Designing a nanobody against a PqqD family protein from Nocardioides

Target sequence: MTALARRTSVLHVGDAARVVLLDLDDAAHPPRILTGPAAEIWAAVDGRRSLADVTQEVAEAFGAPVDEVADDVSAFVATLLREGLLQEVA

Starting nanobody, numbered sequentially along the chain: QVQLVESGGGLVQVGGSLRLSCVVSGSSFRLFPIGWYRQAPGKRREMVADIEAGGNANYAGSVKGRFTISRDNAKKTSYLQMNNVKPEDTGVYYCRLESLYDYWGQGTQVTVSS

Predicted structure:
């Protein structure tokens, strides 16, 4: 089971409604601002949850069926992994 | 890769109606706020309306009661219904997707004539 974790170089300030991310290892990028479901996704990543677990948490937070949000959550997590904001852990 | 394409702009008489559309491709849509901004010549770009992922809409005071923003997540499209338009509504209207990056369309011209 692959878990998702935030990379330690990424400072974050905020909560599940709004979070500001700053990657200390990538000063060329301006801070990124996540709101709504995107902020919920960031908040749900705790180093122990898989993509499926994160998807469930987000669906529950927004009162939506998992299958209605699963593709969007998966695509956004893939973007966060590609941008170096999240990492997979064993 | 991410593209936002506005349409529906044009010439409209004072007091008339116009519906703008913004189609998003190359990105997840449902998770992110989408909004409409406008810019008149010589003025700063200003917020007109935005709609959160959950459907809550916010409006600039100058358009509240006249404009309605909506979204269709299945079509990855936002709509701006402009009713009872005024000369001050003239400008280029842009849509904005607030994802990991801000993505903007190229804009659609709205001209309100008397």
């Amino acid at each position: 089971m692959t878990a998702l974790a935030r990379r330690t170089s990424v400072l974050h300030v905020g909560d599940a409604a709004r979070v500001v991310l700053l990657d200390l290892d990538d000063a060329a990028h301006p801070p990124r601002i996540l709101t709504g479901p995107a902020a919920e996704i960031w908040a749900a990543v705790d180093g122990r949850r898989s993509l499926a677990d994160v998807t469930q948490e987000v669906a529950e937070a927004f009162g939506a069926p998992v299958d209605e949000v699963a593709d969007d959550v998966s695509a956004f997590v893939a973007t966060l992994l590609r941008e170096g904001l999240l990492q997979e852990v064993a | 890769q991410v593209q936002l394409v506005e349409s529906g702009g044009g010439l409209v008489q004072v007091g008339g109606s116009l519906r703008l559309s913004c189609v998003v491709s190359g990105s997840s849509f449902r998770l992110f706020p989408i909004g409409w901004y406008r810019q008149a010549p010589g003025k700063r770009r200003e917020m007109v309306a935005d709609i959160e992922a959950g459907g809550n809409a916010n409006y600039a005071g100058s358009v509240k009661g006249r404009f309605t923003i909506s979204r269709d997540n299945a079509k990855k499209t936002s709509y701006l219904q402009m009713n009872n338009v005024k000369p001050e509504d003239t400008g280029v209207y842009y849509c904005r997707l607030e994802s990991l990056y801000d993505y903007w369309g190229q804009g659609t011209q709205v001209t309100v004539s008397s």

All structures and binding effects here are computed predictions, and none is an experimental finding.

1. What happens when the binder takes G54R in CDR2 and S99V in CDR3? The pair is predicted to bind more weakly than the starting design. G54 has no lasting contact with the target, and S99 only grazes the target's I33. With a long, charged arginine and a branched valine in their places, the variant cannot be placed with confidence, so neither change can be singled out. The starting design remains the current lead.

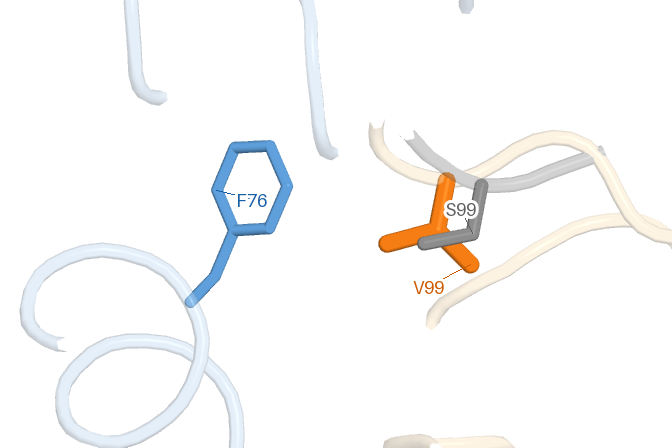
S99V near the target's F76, with the old side chain in gray, the new one in orange and target residues in blue. Here and below, any dashes link polar atoms that lie close in one sampled model; the discussion ignores those that don't recur across predictions.

2. How does S28N, in the binder's CDR1, fare on its own? It is predicted to impair binding. S28 rests against D72, on a target helix, and hydrogen-bonds to it. Asparagine can also donate hydrogen bonds, but its amide has a different reach and shape from the serine hydroxyl. That may matter here, although the variant's pose is too uncertain to show it.

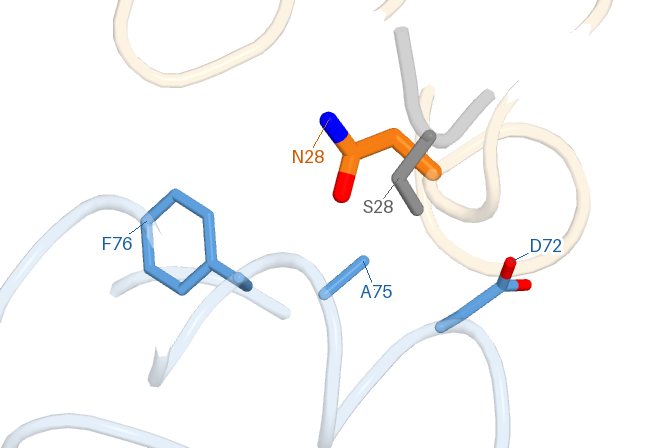
S28N beside the target's D72, A75 and F76.

3. What about S28F together with Y101P in CDR3? This combination is predicted to destabilize the complex. Phenylalanine gives up the hydroxyl that binder S28 offers to target D72. Proline removes the ring and hydroxyl of Y101, which lies against the target's H29 and E83 and hydrogen-bonds to its R32 and E83. No reliable pose emerges, and the loss could come from either position.

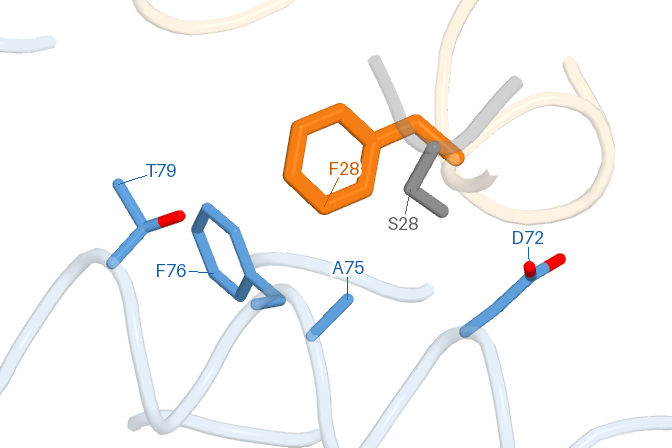
S28F with the target's D72, A75, F76 and T79.

4. What do A53L in CDR2 and Y101R do to the binder? Together they are predicted to weaken binding. The small A53 touches the target's P37, where leucine would need more room. Arginine at 101 could in principle pair with target E83, but it would also bring positive charge near target R32. Both ideas remain conjecture, because the model does not settle on a placement.

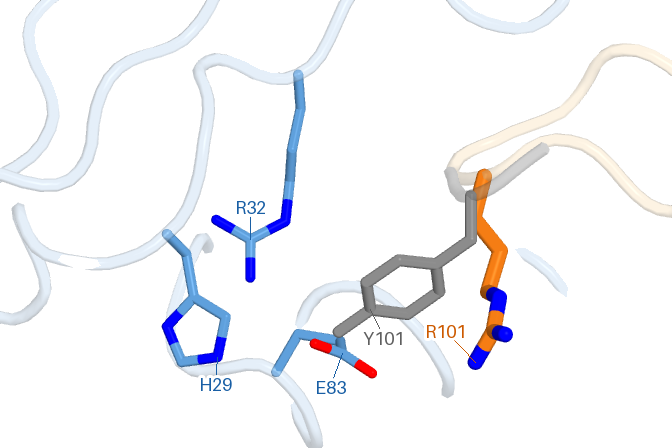
Y101R among the target's H29, R32 and E83.

5. What is the effect of Y101L alone? The variant is predicted to bind more weakly. Leucine is hydrophobic, but it has neither a flat ring to lay against the target's H29 and E83 nor a hydroxyl for hydrogen bonding. Its pose is uncertain, yet this single change suggests that the site values more in tyrosine than nonpolar bulk.

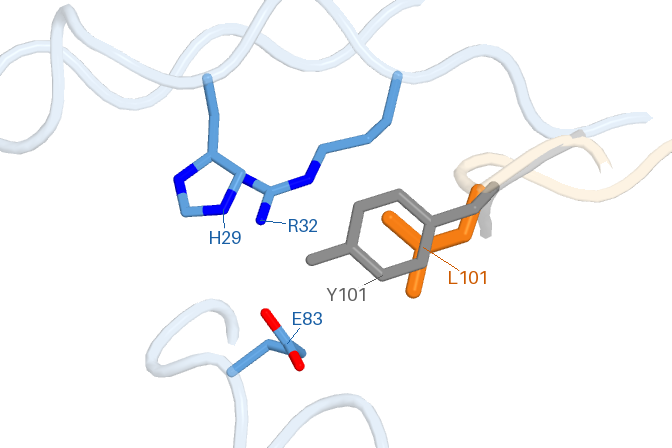
Y101L, laid onto the earlier design's pose, near the target's H29, R32 and E83.

6. How does the binder respond to F32Y in CDR1 combined with Y101K? The pair is predicted to impair binding severely. Binder F32 sits against the target's A38 and F76, a nonpolar surface where an added hydroxyl might lack a partner. Lysine, meanwhile, replaces the Y101 ring with a flexible, charged chain. There is no trustworthy pose to separate these effects, and the starting design is still the current lead.

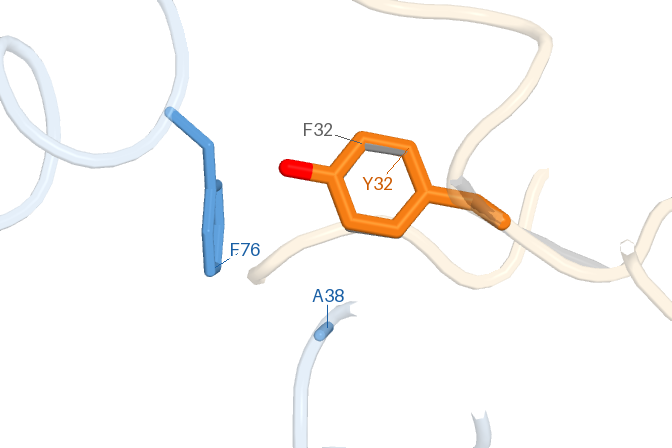
F32Y, laid onto the earlier design's pose, beside the target's A38 and F76.

7. What follows from pairing F32W with G54R? These changes are predicted to stabilize the complex. Binder W32 keeps the contacts with target A38 and F76 and extends to P37, as suits a broader ring on a nonpolar patch. R54 reaches the target where glycine did not, lying against F62 and hydrogen-bonding to the backbone of A61 and F62. Elsewhere, the backbone of binder R30 and L31 gains hydrogen bonds to target D72, and binder E98 bonds to target T35, while binder A53 leaves P37. Neither change can take the credit alone, and both enter the current lead.

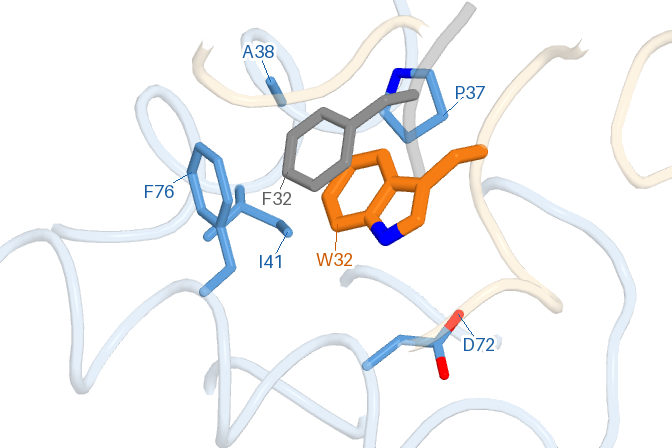
F32W with the target's P37, A38, I41, D72 and F76.

8. What if the binder receives two arginines, S28R and P33R? The result is predicted to bind more weakly than the current lead. Binder S28 lies against target D72, and binder P33 against target P37. An arginine near an aspartate looks plausible, but replacing proline also frees the backbone next to W32 and puts a charge by a nonpolar ring. With the pose unresolved, the cause is unclear.

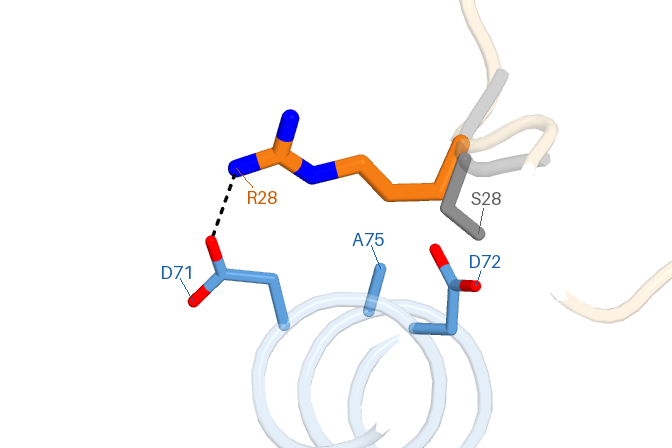
S28R near the target's D71, D72 and A75.

9. How does R30Y, in CDR1, affect the complex? It is predicted to destabilize it. In the current lead, binder R30 forms a salt bridge with the target's E68. Tyrosine rests against E68 and hydrogen-bonds to it, and the backbone bond to target D72 survives. Trading a charge pair for a neutral contact probably accounts for the cost in this setting, and the change is set aside.

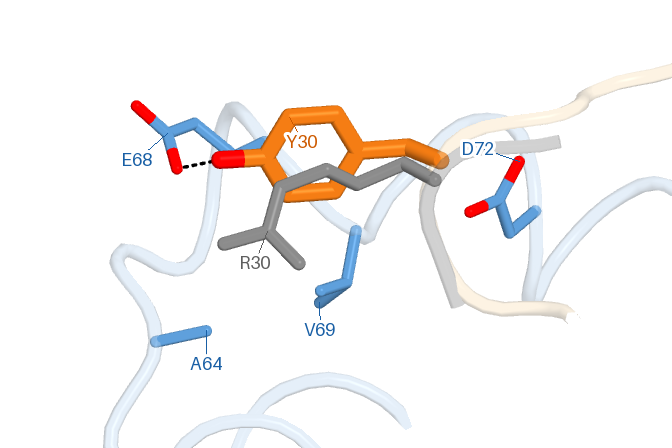
R30Y with the target's A64, E68, V69 and D72.

10. What comes of S28G with L100I in CDR3? The two are predicted to impair binding. Binder G28 has no side chain to rest on target D72, though its backbone bonds to it. Binder L100 touches target F76 and L80, whereas isoleucine, branching closer to the backbone, touches F76 and T79. Binder R30 gains close contact with E68 and Y101 with T79, but E98 loses its bond to T35. A looser CDR1 or a poorer fit at 100 could be responsible.

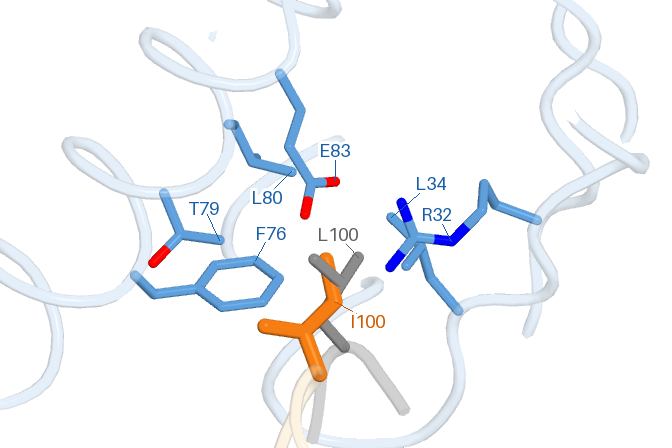
L100I among the target's R32, L34, F76, T79, L80 and E83.

11. What do the aromatic changes L31F and P33Y do in CDR1? They are predicted to destabilize the complex greatly. Binder L31 nestles among the target's P37, F62, V69 and D72, with its backbone bonded to D72, and binder P33 also meets P37. Larger rings may crowd this closely fitted region, or the loop may miss its proline. The variant finds no dependable pose to distinguish these explanations.

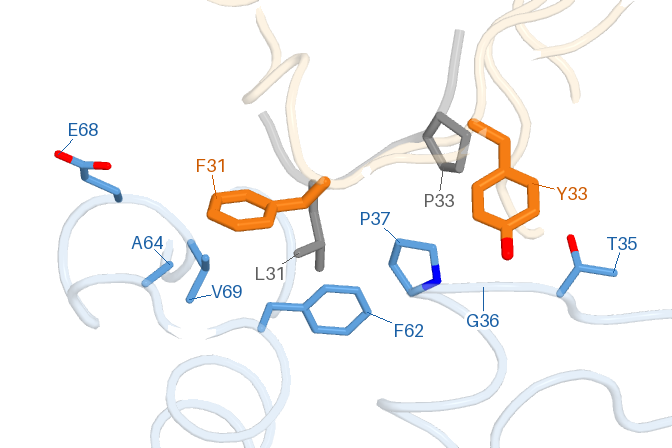
L31F and P33Y near the target's T35, G36, P37, F62 and V69.

12. What does E98S, in the binder's CDR3, change? Predicted binding stays about the same. The glutamate hydrogen-bonds to the target's T35, while the shorter serine only brushes it. That bond therefore seems to contribute little overall, perhaps because water can satisfy the same polar groups. The current lead keeps E98.

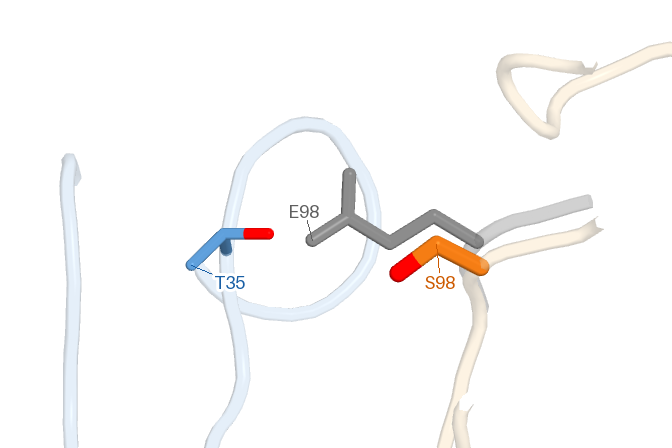
E98S beside the target's T35.

13. How does L31I perform alongside E98Q? The pair is predicted to leave binding essentially unchanged. Binder I31 retains target P37, V69 and D72, including the backbone bond, but no longer reaches F62. Q98 makes only glancing contact with target T35. Binder R30 also loses its salt bridge to E68 and its backbone bond to D72, and R54 loses its bond to A61. The contacts do not explain why these losses cost so little, and neither change is carried forward.

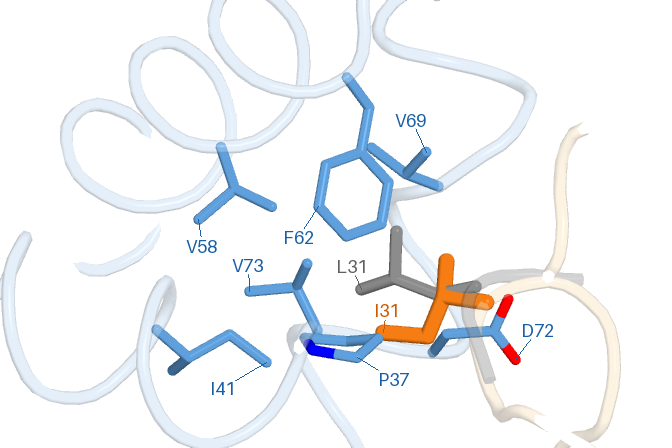
L31I among the target's P37, I41, V58, F62, V69, D72 and V73.

14. What happens when S28F and R30Y are made together? This variant is predicted to bind more tightly. Binder F28 spreads over D72, A75 and F76 on the target helix, and its backbone bonds to D72. Y30 gives up the salt bridge with target E68, lies against D72 and keeps its backbone bond there. In CDR3, S99 gains contact with target F76, L100 with E83 and Y101 with T79, while E98 loses T35. Binder R54 loses its A61 bond and its close fit against F62. Since R30Y alone is predicted to weaken this same lead, F28 makes the difference, at least with Y30 present, probably by covering more of the helix. Both changes join the current lead.

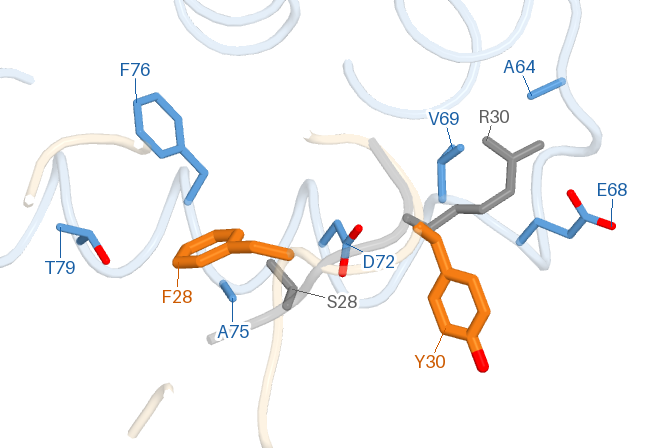
S28F and R30Y along the target's E68, V69, D72, A75, F76 and T79.

15. What is the effect of P33T in the binder's CDR1? It is predicted to impair binding sharply. P33 now only skims the target's P37, and threonine makes no lasting contact, so direct contacts hardly explain the size of the loss. Proline restricts the backbone and may hold L31 and W32 in position. That inference also fits the arginine and tyrosine variants at 33, although each carries a second change.

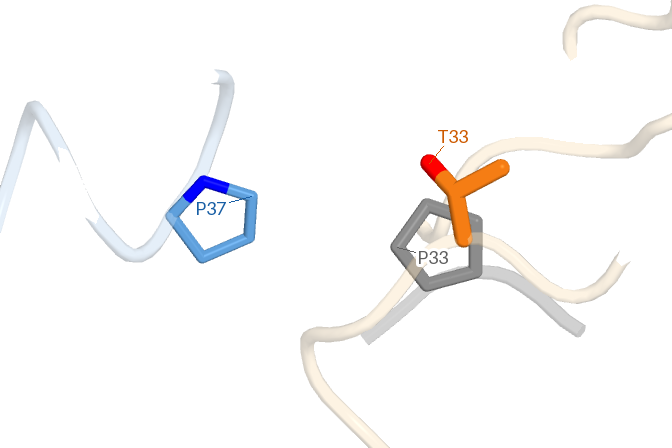
P33T near the target's P37.

16. How does S99V fare by itself on the current lead? It is predicted to stabilize the complex. Both serine and valine at binder position 99 touch the target's F76, but valine offers the ring a compact, wholly nonpolar surface. This plausibly outweighs the loss of contact between binder Y101 and target T79. In trial 1 the same change comes with G54R on the starting design, so its value may depend on its surroundings. V99 becomes part of the current lead.

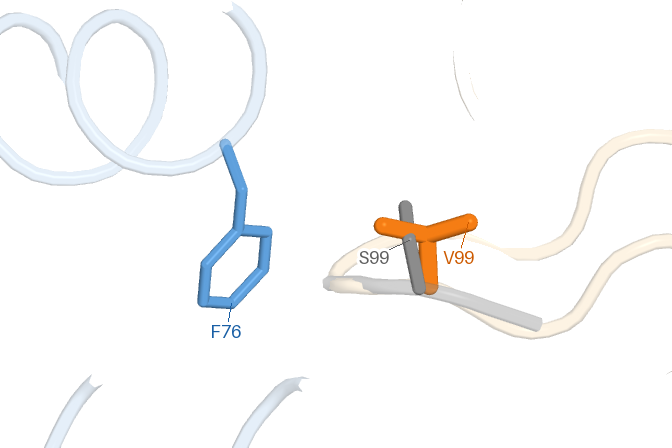
S99V against the target's F76.

17. What does V99F do at the same binder position? The variant is predicted to bind far more weakly. F99 touches the target's A75 and T79 as well as F76. Binder W32 gains contact with target I41, P33 with P37 and F28 with D72, but F28 loses both F76 and its backbone bond to D72. The new ring appears to compete with F28 for the same stretch of helix, so broader contact at 99 may come at CDR1's expense. V99 stays.

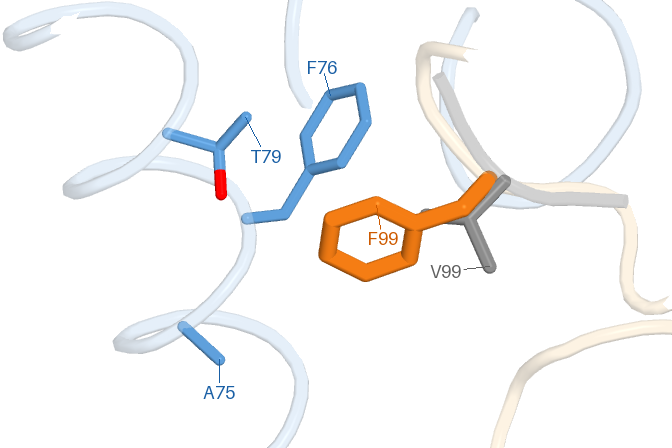
V99F with the target's A75, F76 and T79.

The best design overall comes from trial 16 and carries S28F, R30Y, F32W, G54R and S99V. It is predicted to bind far more tightly than the starting design, with moderate confidence in its interface.

Final sequence: QVQLVESGGGLVQVGGSLRLSCVVSGSFFYLWPIGWYRQAPGKRREMVADIEARGNANYAGSVKGRFTISRDNAKKTSYLQMNNVKPEDTGVYYCRLEVLYDYWGQGTQVTVSS

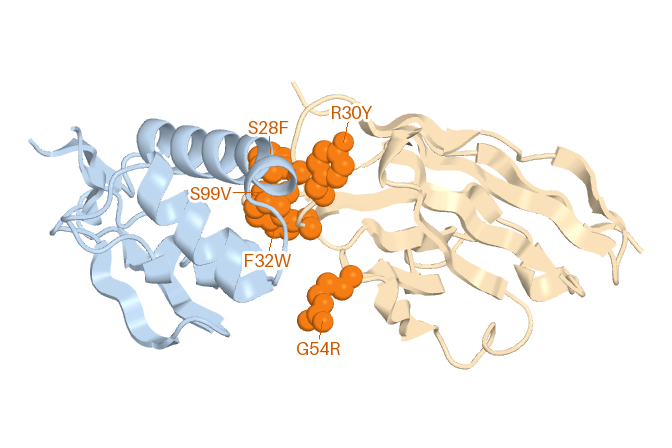
The whole final complex, with the target in pale blue, the binder in pale orange and the side chains that differ from the start as orange spheres.

For this target, the predictions favor a binder that surrounds target F76 with nonpolar side chains: phenylalanine at 28, tryptophan at 32 and a compact valine at 99. Binder F28, Y30 and L31 also offer backbone hydrogen bonds to target D72, though tyrosine at 30 is favored only in company with F28. Position 31 suits an aliphatic side chain among target P37, F62 and V69, with proline at 33 probably shaping the loop. In CDR3, L100 lies against target R32, T79 and E83, and Y101 supplies a ring and a hydrogen bond to E83. Binder E98 seems to matter little, and R54 has no notable contact in the final interface.

The predictions argue against replacing binder P33 or Y101, putting asparagine at 28, or enlarging 99 to phenylalanine. Tyrosine at 32, phenylalanine at 31 and isoleucine at 100 are doubtful too, though each appears only alongside another change.